Mutating a nanobody against a DUF6966 domain-containing protein

The target is a DUF6966 domain-containing protein from Bacteroidota.

Target sequence: MTELQDKLIEELQNLTDLLDKYDVKNWSLTFSKIQKMIDNGDKRGIDSLKNVRGGMGSFTDLVICQINGHRIMKNEEDYANTELIRLGNLVFNTADKLNREINKNSA

Starting nanobody, numbered sequentially along the chain: QVQLQESGGGLVQAGGSLRLSCKASGISFSEYIMTWYRQAPGKERELVALITPSGTIYTVDSVKGRFTISRDNVQNTVYLEMNNLKPEDTAVYYCNAVDFEEATEYWGQGTQVTVSS

Predicted complex (target, then binder):
């Protein structure tokens, strides 16, 4: 396992833990499946991460709050959205680095 | 190169209003999650408001109804309109931009807001 692969698995775990804490099941399941693909060395996990970022209803538009129907206390909303942005950025940054490493080695 | 430049801070009496601006150069911020944070002396930096690329807004309860985040894609600028300011709103306010597709994050330098009683 490469250092980037291990790092991505850890970052995905931290992100899924946050999503599970607030019962955001659709995204928690999505990232958990991607984490398993990455853990198994399945390149399709990287492609799946590219696909979740854009478009209407994408992960980028997620806001965790009571008004959007999430199971969260109001006093946790600041923390949850701050962490969501931070953890999401870490995952996608590491995923892009890993993708470049894989493509370089495939040549 | 990307730069975020905050402006519009200053000294204001309680009950007053300020409008903060965050102008971006080097990016089209319409693709970014734009966030205002603030940090008061001796406190941790905290989220104030955010706006997503699709226009979804979140505002913290302590400023809800008093502060409004908005975006002008033509001017590449994000605003924080602050009304009915209170001494507890005194802080350095920071603009933040995150783009998950490019996996990038940018911060402004901060602008001081001081609310006197």
């Amino acid at each position: 396992m490469t250092e980037l692969q291990d790092k991505l698995i850890e970052e995905l775990q931290n992100l899924t833990d946050l999503l599970d804490k607030y019962d955001v099941k659709n995204w928690s399941l999505t990232f958990s499946k991607i984490q398993k693909m990455i853990d198994n060395g399945d390149k399709r996990g990287i492609d799946s991460l590219k696909n979740v970022r854009g478009g209407m209803g994408s992960f980028t538009d997620l806001v965790i709050c009571q008004i959007n129907g999430h199971r969260i206390m109001k006093n946790e909303e600041d923390y949850a959205n701050t962490e969501l942005i931070r953890l999401g950025n870490l995952v996608f940054n590491t995923a892009d680095k890993l993708n470049r490493e894989i493509n370089k080695n495939s040549a | 190169q990307v730069q975020l430049q905050e402006s519009g801070g200053g000294l204001v009496q309680a009950g007053g209003s300020l409008r903060l601006s965050c102008k971006a150069s080097g990016i089209s911020f319409s693709e970014y999650i734009m966030t205002w944070y603030r940090q008061a002396p001796g406190k941790e930096r905290e989220l104030v408001a955010l706006i997503t690329p699709s226009g979804t807004i979140y505002t913290v309860d302590s400023v809800k109804g008093r502060f409004t985040i908005s975006r002008d894609n033509v001017q590449n600028t994000v605003y924080l309109e602050m009304n009915n300011l209170k001494p507890e709103d005194t802080a350095v306010y920071y603009c933040n931009a995150v783009d998950f597709e490019e996996a990038t994050e940018y911060w402004g330098q901060g602008t001081q807001v001081t609310v006197s009683s």

All structures and binding outcomes here are computed predictions, and none has been measured in the lab.

1. Y58K, in the binder's CDR2, gives a predicted loss against the starting design, our template until a mutant improves on it. The tyrosine rests against target V63 and E77 and hydrogen bonds to D78. Lysine might seem a natural partner for those acids, but the mutant cannot be placed on the target with confidence, suggesting that charge is no substitute for the ring and its hydroxyl.

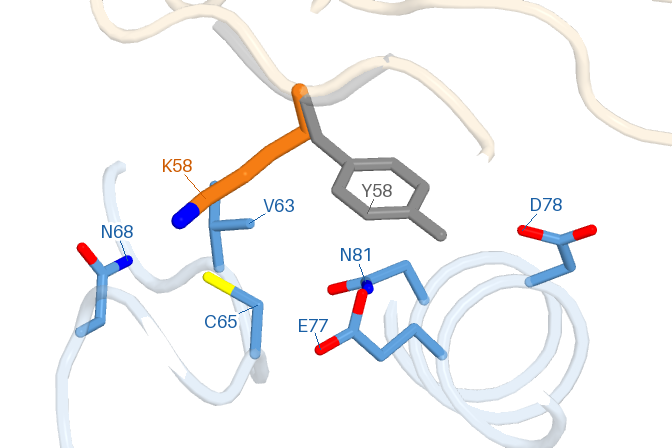
Y58K laid onto the template's pose near target V63, E77 and D78, with the old side chain gray, the new one orange and target residues blue. Throughout, dashed lines are the polar contacts of just the one model drawn; the text goes by what most predictions agree on, which may be fewer bonds.

2. E101Q, in CDR3, brings a large predicted gain and becomes the template. The glutamate makes a backbone hydrogen bond to target R53 but no salt bridge. Glutamine keeps that bond and also packs against R53, perhaps because a neutral amide is easier to bury. Elsewhere, binder D61 gains a salt bridge with target K74, while target D78 trades contacts with binder Y58 and V60 for a bond to the binder's L47 backbone.

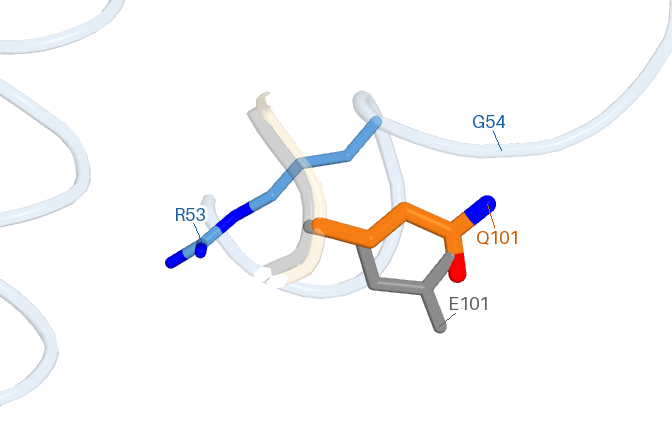
E101Q beside target R53 and G54.

3. S54G and Y58M in CDR2, with A103Q in CDR3, produce a predicted loss. Glycine gives up the serine's side-chain bond to target D61, and methionine exchanges contact with target C65 for N81. Glutamine adds a hydrogen bond to target D96, but binder Q101 loses its backbone bond to target R53. The losses may outweigh the additions, though no single mutation can be blamed.

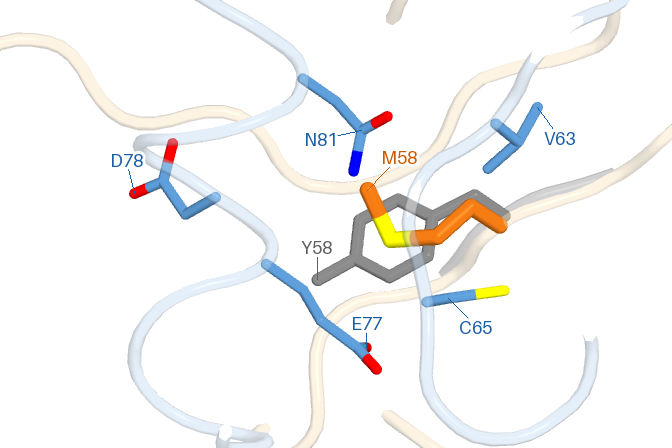
Y58M among target V63, C65, E77, D78 and N81.

4. Combining L50I in CDR2 with F100Y and E102D in CDR3 leads to a large predicted loss. Binder F100 nestles among target F59, T60, I85, G88, N89 and F92, where an added hydroxyl may be hard to accommodate. Isoleucine draws closer to target N81 and I85, but both position 100 and binder I33 lose their packing on I85. Position 102 only grazes target D96, before and after.

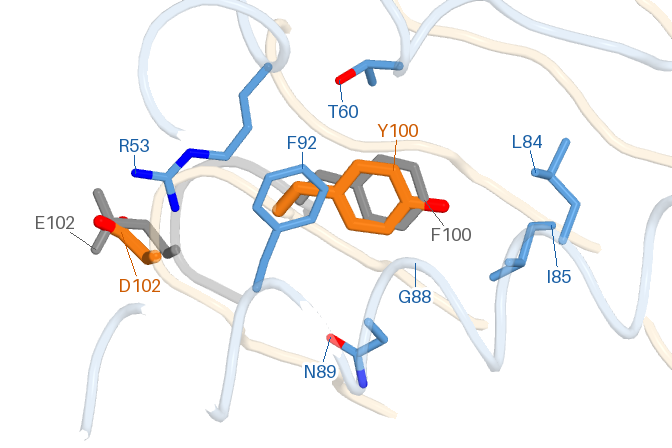
F100Y and E102D with target R53, T60, I85, N89 and F92.

5. S54R and T56R in CDR2, plus E102S and A103S in CDR3, amount to a predicted loss. Binder R54 lacks the serine's side-chain bond to target D61, and binder R56 merely brushes target V63, where threonine packed. Position 102 stays peripheral, while the serine at 103 adds hydrogen bonds to target N93 and D96. Those bonds may not make up for a poorer fit in CDR2.

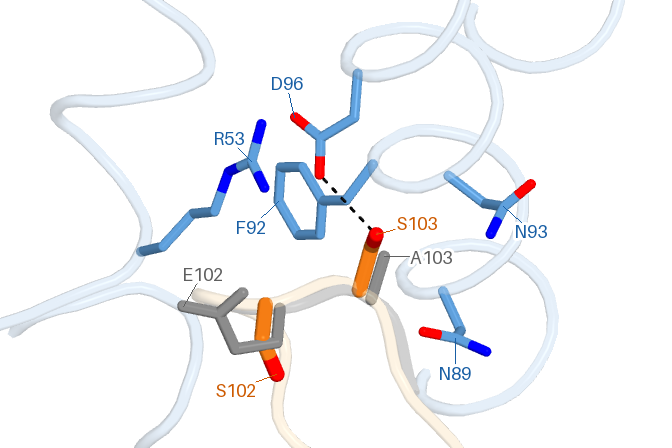
A103S and E102S near target N89, F92, N93 and D96.

6. With I33T in CDR1 and T52I, P53V and Y58Q in CDR2, the predicted loss is large. In the template, I33 and P53 lean on target T60, I33 also meets target I85, T52 hydrogen bonds to target D61, and Y58 covers target V63, C65 and E77. The mutant has no reliable placement, plausibly because a bonding hydroxyl and much nonpolar surface disappear together.

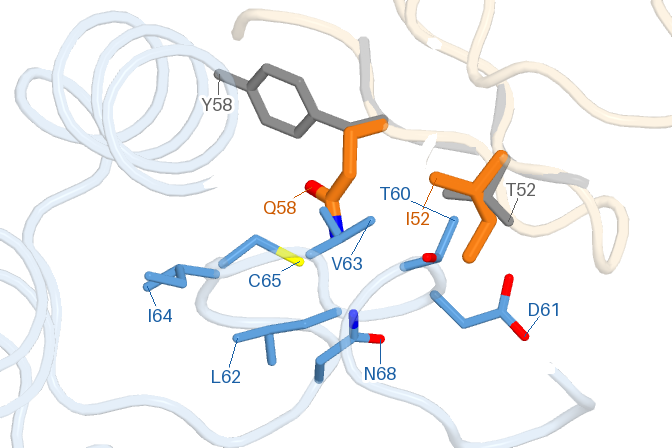
Y58Q and T52I overlaid on the template's pose, with target T60, D61, V63 and C65.

7. T56G in CDR2 joins F100Y, A103P and T104S in CDR3, for a large predicted loss. The binder shifts on the target. Glycine has no side chain to rest on target V63, and tyrosine lacks the phenylalanine's packing on target I85 and N89. Proline reaches target D96, while position 104 still only skims N89. Reduced packing in both loops is a possible cause.

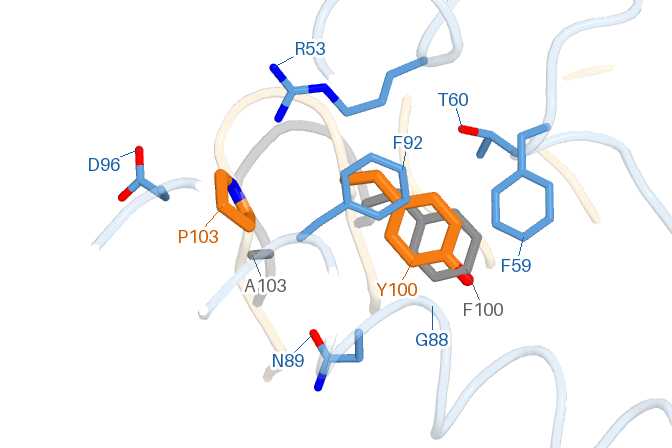
F100Y and A103P with target R53, F59, T60, F92 and D96.

8. I33D in CDR1, with V98I and F100L in CDR3, comes out as a large predicted loss. All three original residues touch target I85, forming a hydrophobic cluster around it. The mutant puts a charge into that cluster and reshapes its other members. Either could be disruptive, but no dependable complex emerges to show how.

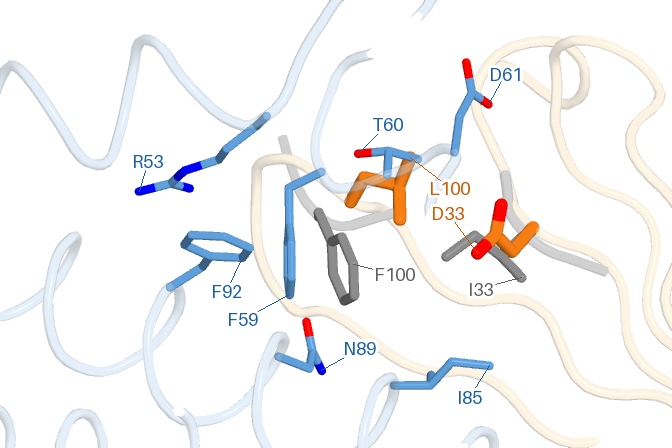
F100L and I33D set on the template's pose, near target F59, T60, I85 and F92.

9. L50F and P53M in CDR2 and F100M in CDR3 together cause a large predicted loss. Binder L50 lies just within reach of target V63, N81 and I85, and binder P53 sits against target T60. The mutant's position is uncertain. Extra bulk at 50, a loop loosened by losing proline, or a flexible chain replacing the ring at 100 could each contribute.

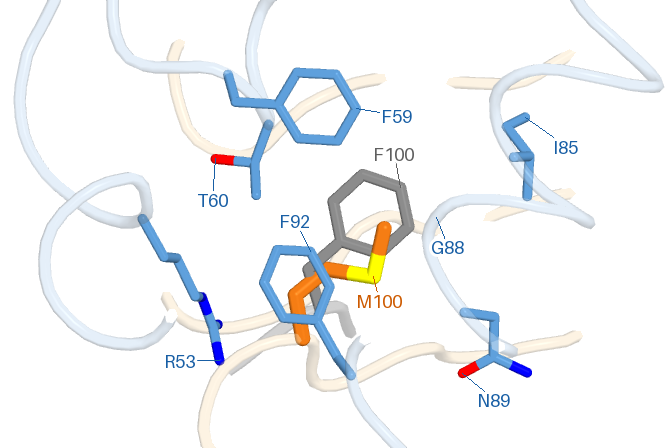
F100M among target R53, F59, T60, I85 and F92.

10. V98E, F100Y and E102Q, all in CDR3, yield a large predicted loss. Binder V98 normally packs against target I85 and N89, which the ring at 100 also touches, whereas position 102 hardly meets the target. No convincing docked arrangement is found. Burying a glutamate in place of valine is probably costly, although its effect cannot be separated from the others.

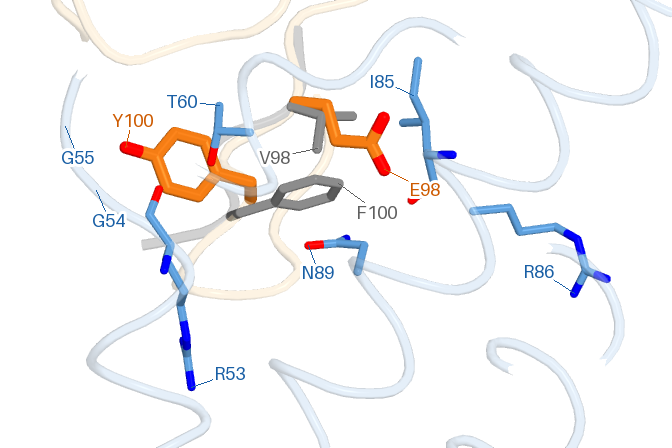
F100Y and V98E laid onto the template's pose, with target R53, T60, I85 and N89.

11. For I33S and T35R in CDR1 with D99E and F100H in CDR3, the result is a large predicted loss. Binder T35 and D99 make only glancing contact, with target I85 and N89 respectively. Serine and histidine, however, replace hydrophobic side chains that pack on target T60 and I85. Making that patch more polar may be why the mutant cannot be reliably placed.

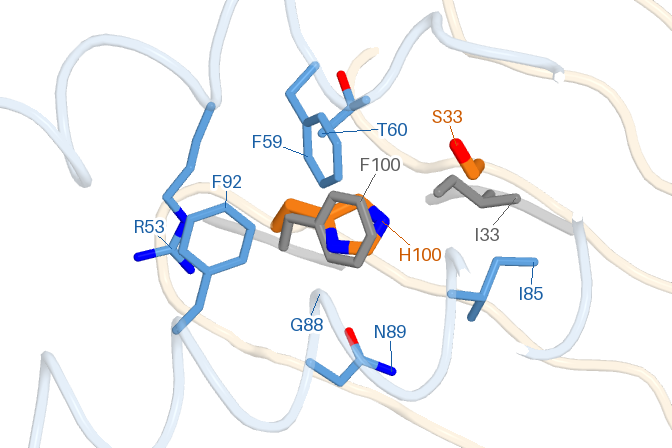
F100H and I33S near target F59, T60, I85 and F92.

12. E31A, S54G and A103G, one in each CDR, deliver a predicted gain, and all three enter the template. Position 31 has no lasting target contact in either form, and binder G54 keeps the backbone bond to target D61. At 103, packing on target F92 and N93 gives way to backbone hydrogen bonds with N89 and N93, perhaps because glycine lets the loop approach that helix. Binder Y58 and V60 also recover their contacts with target D78 as binder L47 loses its bond there. The credit belongs to the set.

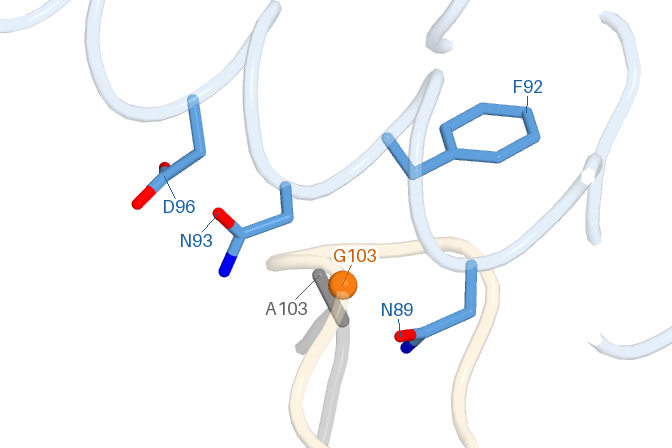
A103G beside target N89, F92, N93 and D96.

13. V98Y alone, in CDR3, registers a large predicted loss against the new template. Valine fits against target I85 and N89, a helical turn apart. With tyrosine there is no trustworthy pose, suggesting that this space suits a compact side chain and has little room for a ring.

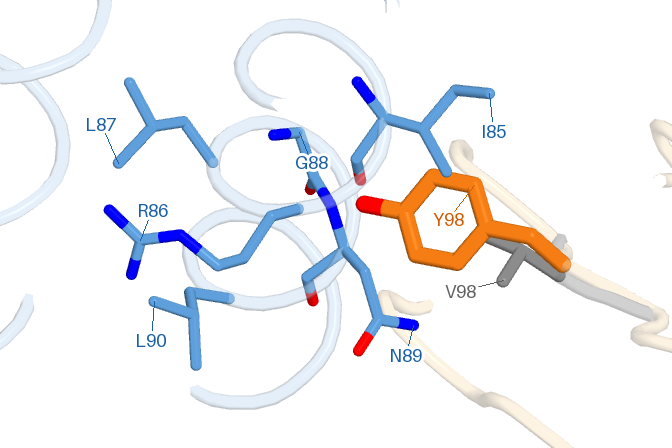
V98Y overlaid on the template's pose, beside target I85, R86, G88 and N89.

14. The single CDR2 mutation Y58N results in a large predicted loss. In this template the tyrosine lies across target V63, E77 and D78, hydrogen bonding to both the backbone and side chain of D78. Asparagine can form hydrogen bonds too, but is probably too short to span this patch, and the binder's placement becomes uncertain.

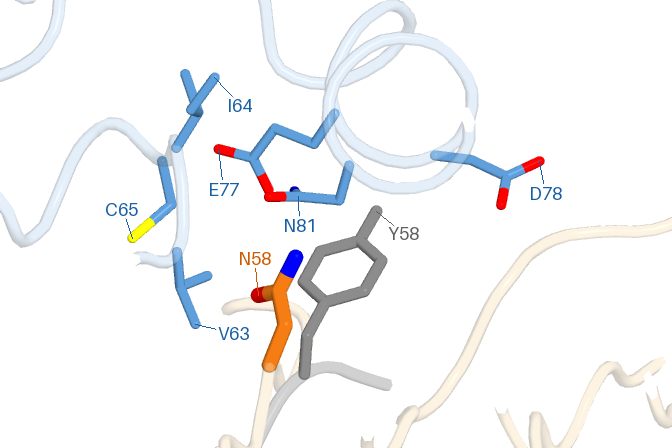
Y58N with target V63, C65, E77 and D78.

15. S28T and Y32L in CDR1, with T56I and I57T in CDR2, earn a predicted gain and are carried forward as the template. Neither CDR1 position holds a target contact before or after, and binder T57 only grazes target V63. Isoleucine at 56 extends the packing on V63 to target D61. Binder F100 also picks up target R53 and I85, though binder G103 loses its bond to target N89. The added nonpolar surface at 56 is a plausible contributor, but is not tested alone.

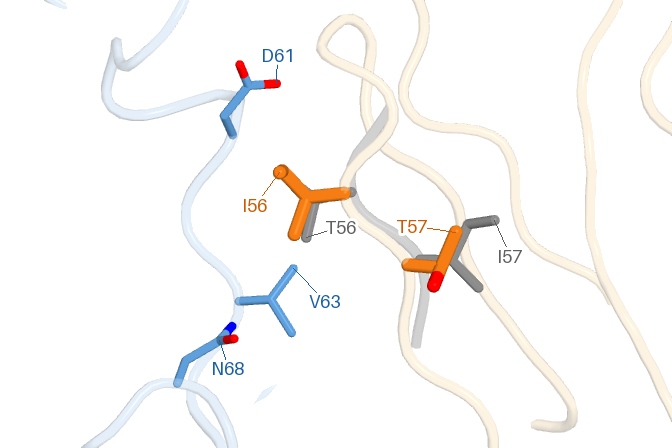
T56I and I57T near target D61, V63 and N68.

16. Making F100Q by itself in CDR3 brings a large predicted loss. Glutamine preserves the backbone bond to target R53, still touches T60 and F92, and adds a hydrogen bond to the target's I85 backbone. Gone is the ring's packing on target R53, F59, I85, G88 and N89, along with binder I33's contact with T60. Filling this pocket appears to matter more than adding a polar bond inside it.

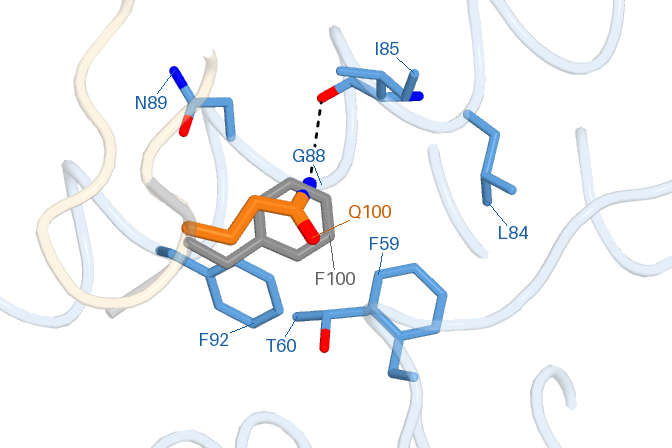
F100Q among target F59, T60, I85, G88, N89 and F92.

17. A31Y, T52K and T104L, spread across the three CDRs, add up to a predicted loss. Position 31 remains off the interface, and position 104 keeps its backbone bond to target N89. Lysine replaces the threonine's hydrogen bond to target D61 with bonds to the backbone of target T60 and L62, while binder F100 stops packing on target R53. A short hydroxyl side chain may suit this spot better than a long, charged one.

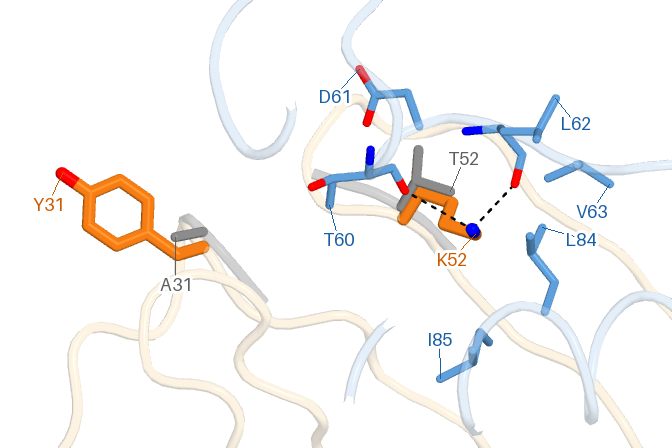
T52K and A31Y with target T60, D61, L62 and V63.

18. T57S in CDR2, alongside D99A, F100L and G103L in CDR3, gives a large predicted loss. Binder T57 and D99 scarcely touch the target, but F100 fills its pocket and G103 bonds through its backbone to target N93. Leucine may be too small at 100 or too bulky at 103, although the modelled complex is too uncertain to tell.

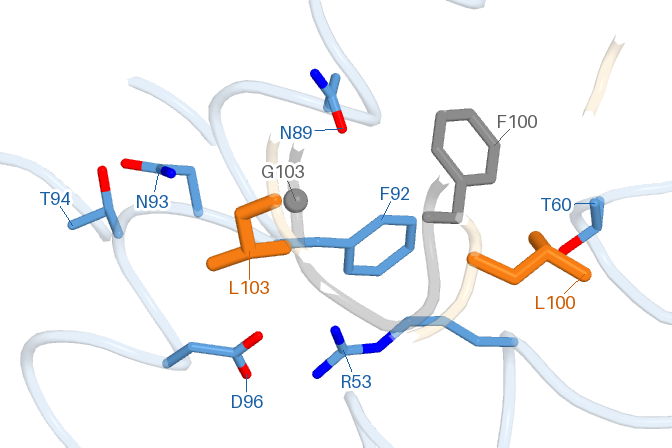
F100L and G103L set on the template's pose, near target R53, N89, F92 and N93.

19. When Y58W in CDR2 is combined with F100W, E102D and T104F in CDR3, a large predicted loss follows. Both tryptophans retain much of the old packing, but binder W58 lacks the tyrosine's hydrogen bonds to target D78. Position 102 only brushes the target, position 104 loses its backbone bond to target N89, and the salt bridge from binder D61 to target K74 disappears. New hydrogen bonds from CDR3 to target N89 and D96 apparently do not compensate.

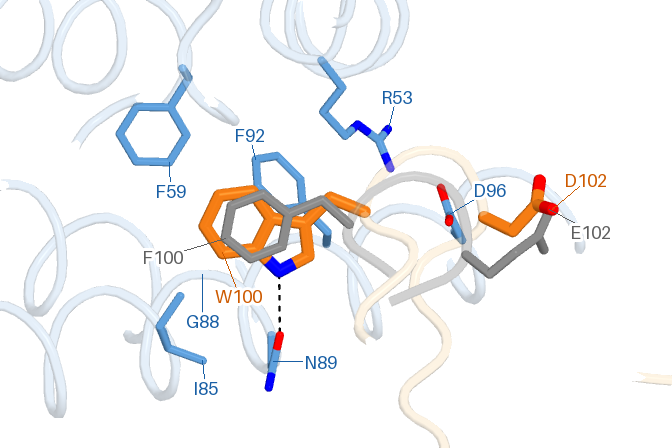
F100W and E102D with target R53, F59, I85, N89, F92 and D96.

The best design is mutant 15, a large predicted gain over the start, with a confidently modelled interface. It carries S28T, E31A, Y32L, S54G, T56I, I57T, E101Q and A103G.

Final sequence: QVQLQESGGGLVQAGGSLRLSCKASGITFSALIMTWYRQAPGKERELVALITPGGITYTVDSVKGRFTISRDNVQNTVYLEMNNLKPEDTAVYYCNAVDFQEGTEYWGQGTQVTVSS

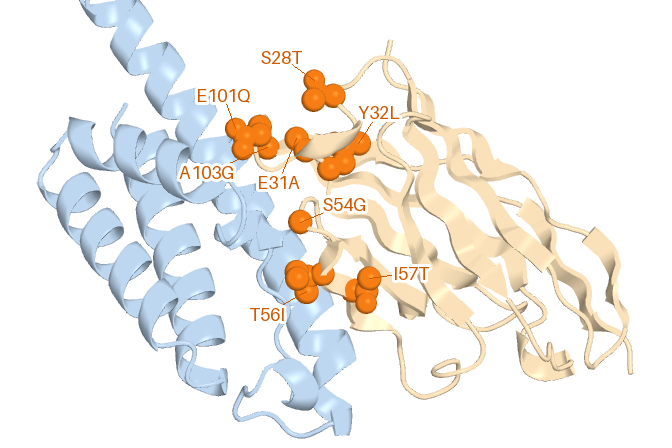
The final complex, with the target pale blue, the binder pale orange and side chains that differ from the start as orange spheres.

What does this target want from a binder? The predictions favor two aromatic anchors: phenylalanine at 100, in the pocket lined by target F59, T60, I85, G88, N89 and F92, and tyrosine at 58, lying across target V63 and E77 and bonding to D78. Every mutant that replaces either is a predicted loss, including single mutations at both sites. Hydrophobic support around target I85 comes from a compact V98 and from I33, though the binder's I33 is only ever changed alongside other residues.

Around those anchors, the predictions favor glutamine over glutamate at 101, beside target R53, the only gain traced to a single mutation. With less certainty, because the evidence comes from combinations, they favor glycine at 103 against the target helix, isoleucine at 56 on target V63, and binder T52 and P53 against target D61 and T60.

They argue against putting charge or bulk into the cluster around target I85, placing long basic side chains in CDR2 just because target acids are nearby, and trading close packing for an extra hydrogen bond.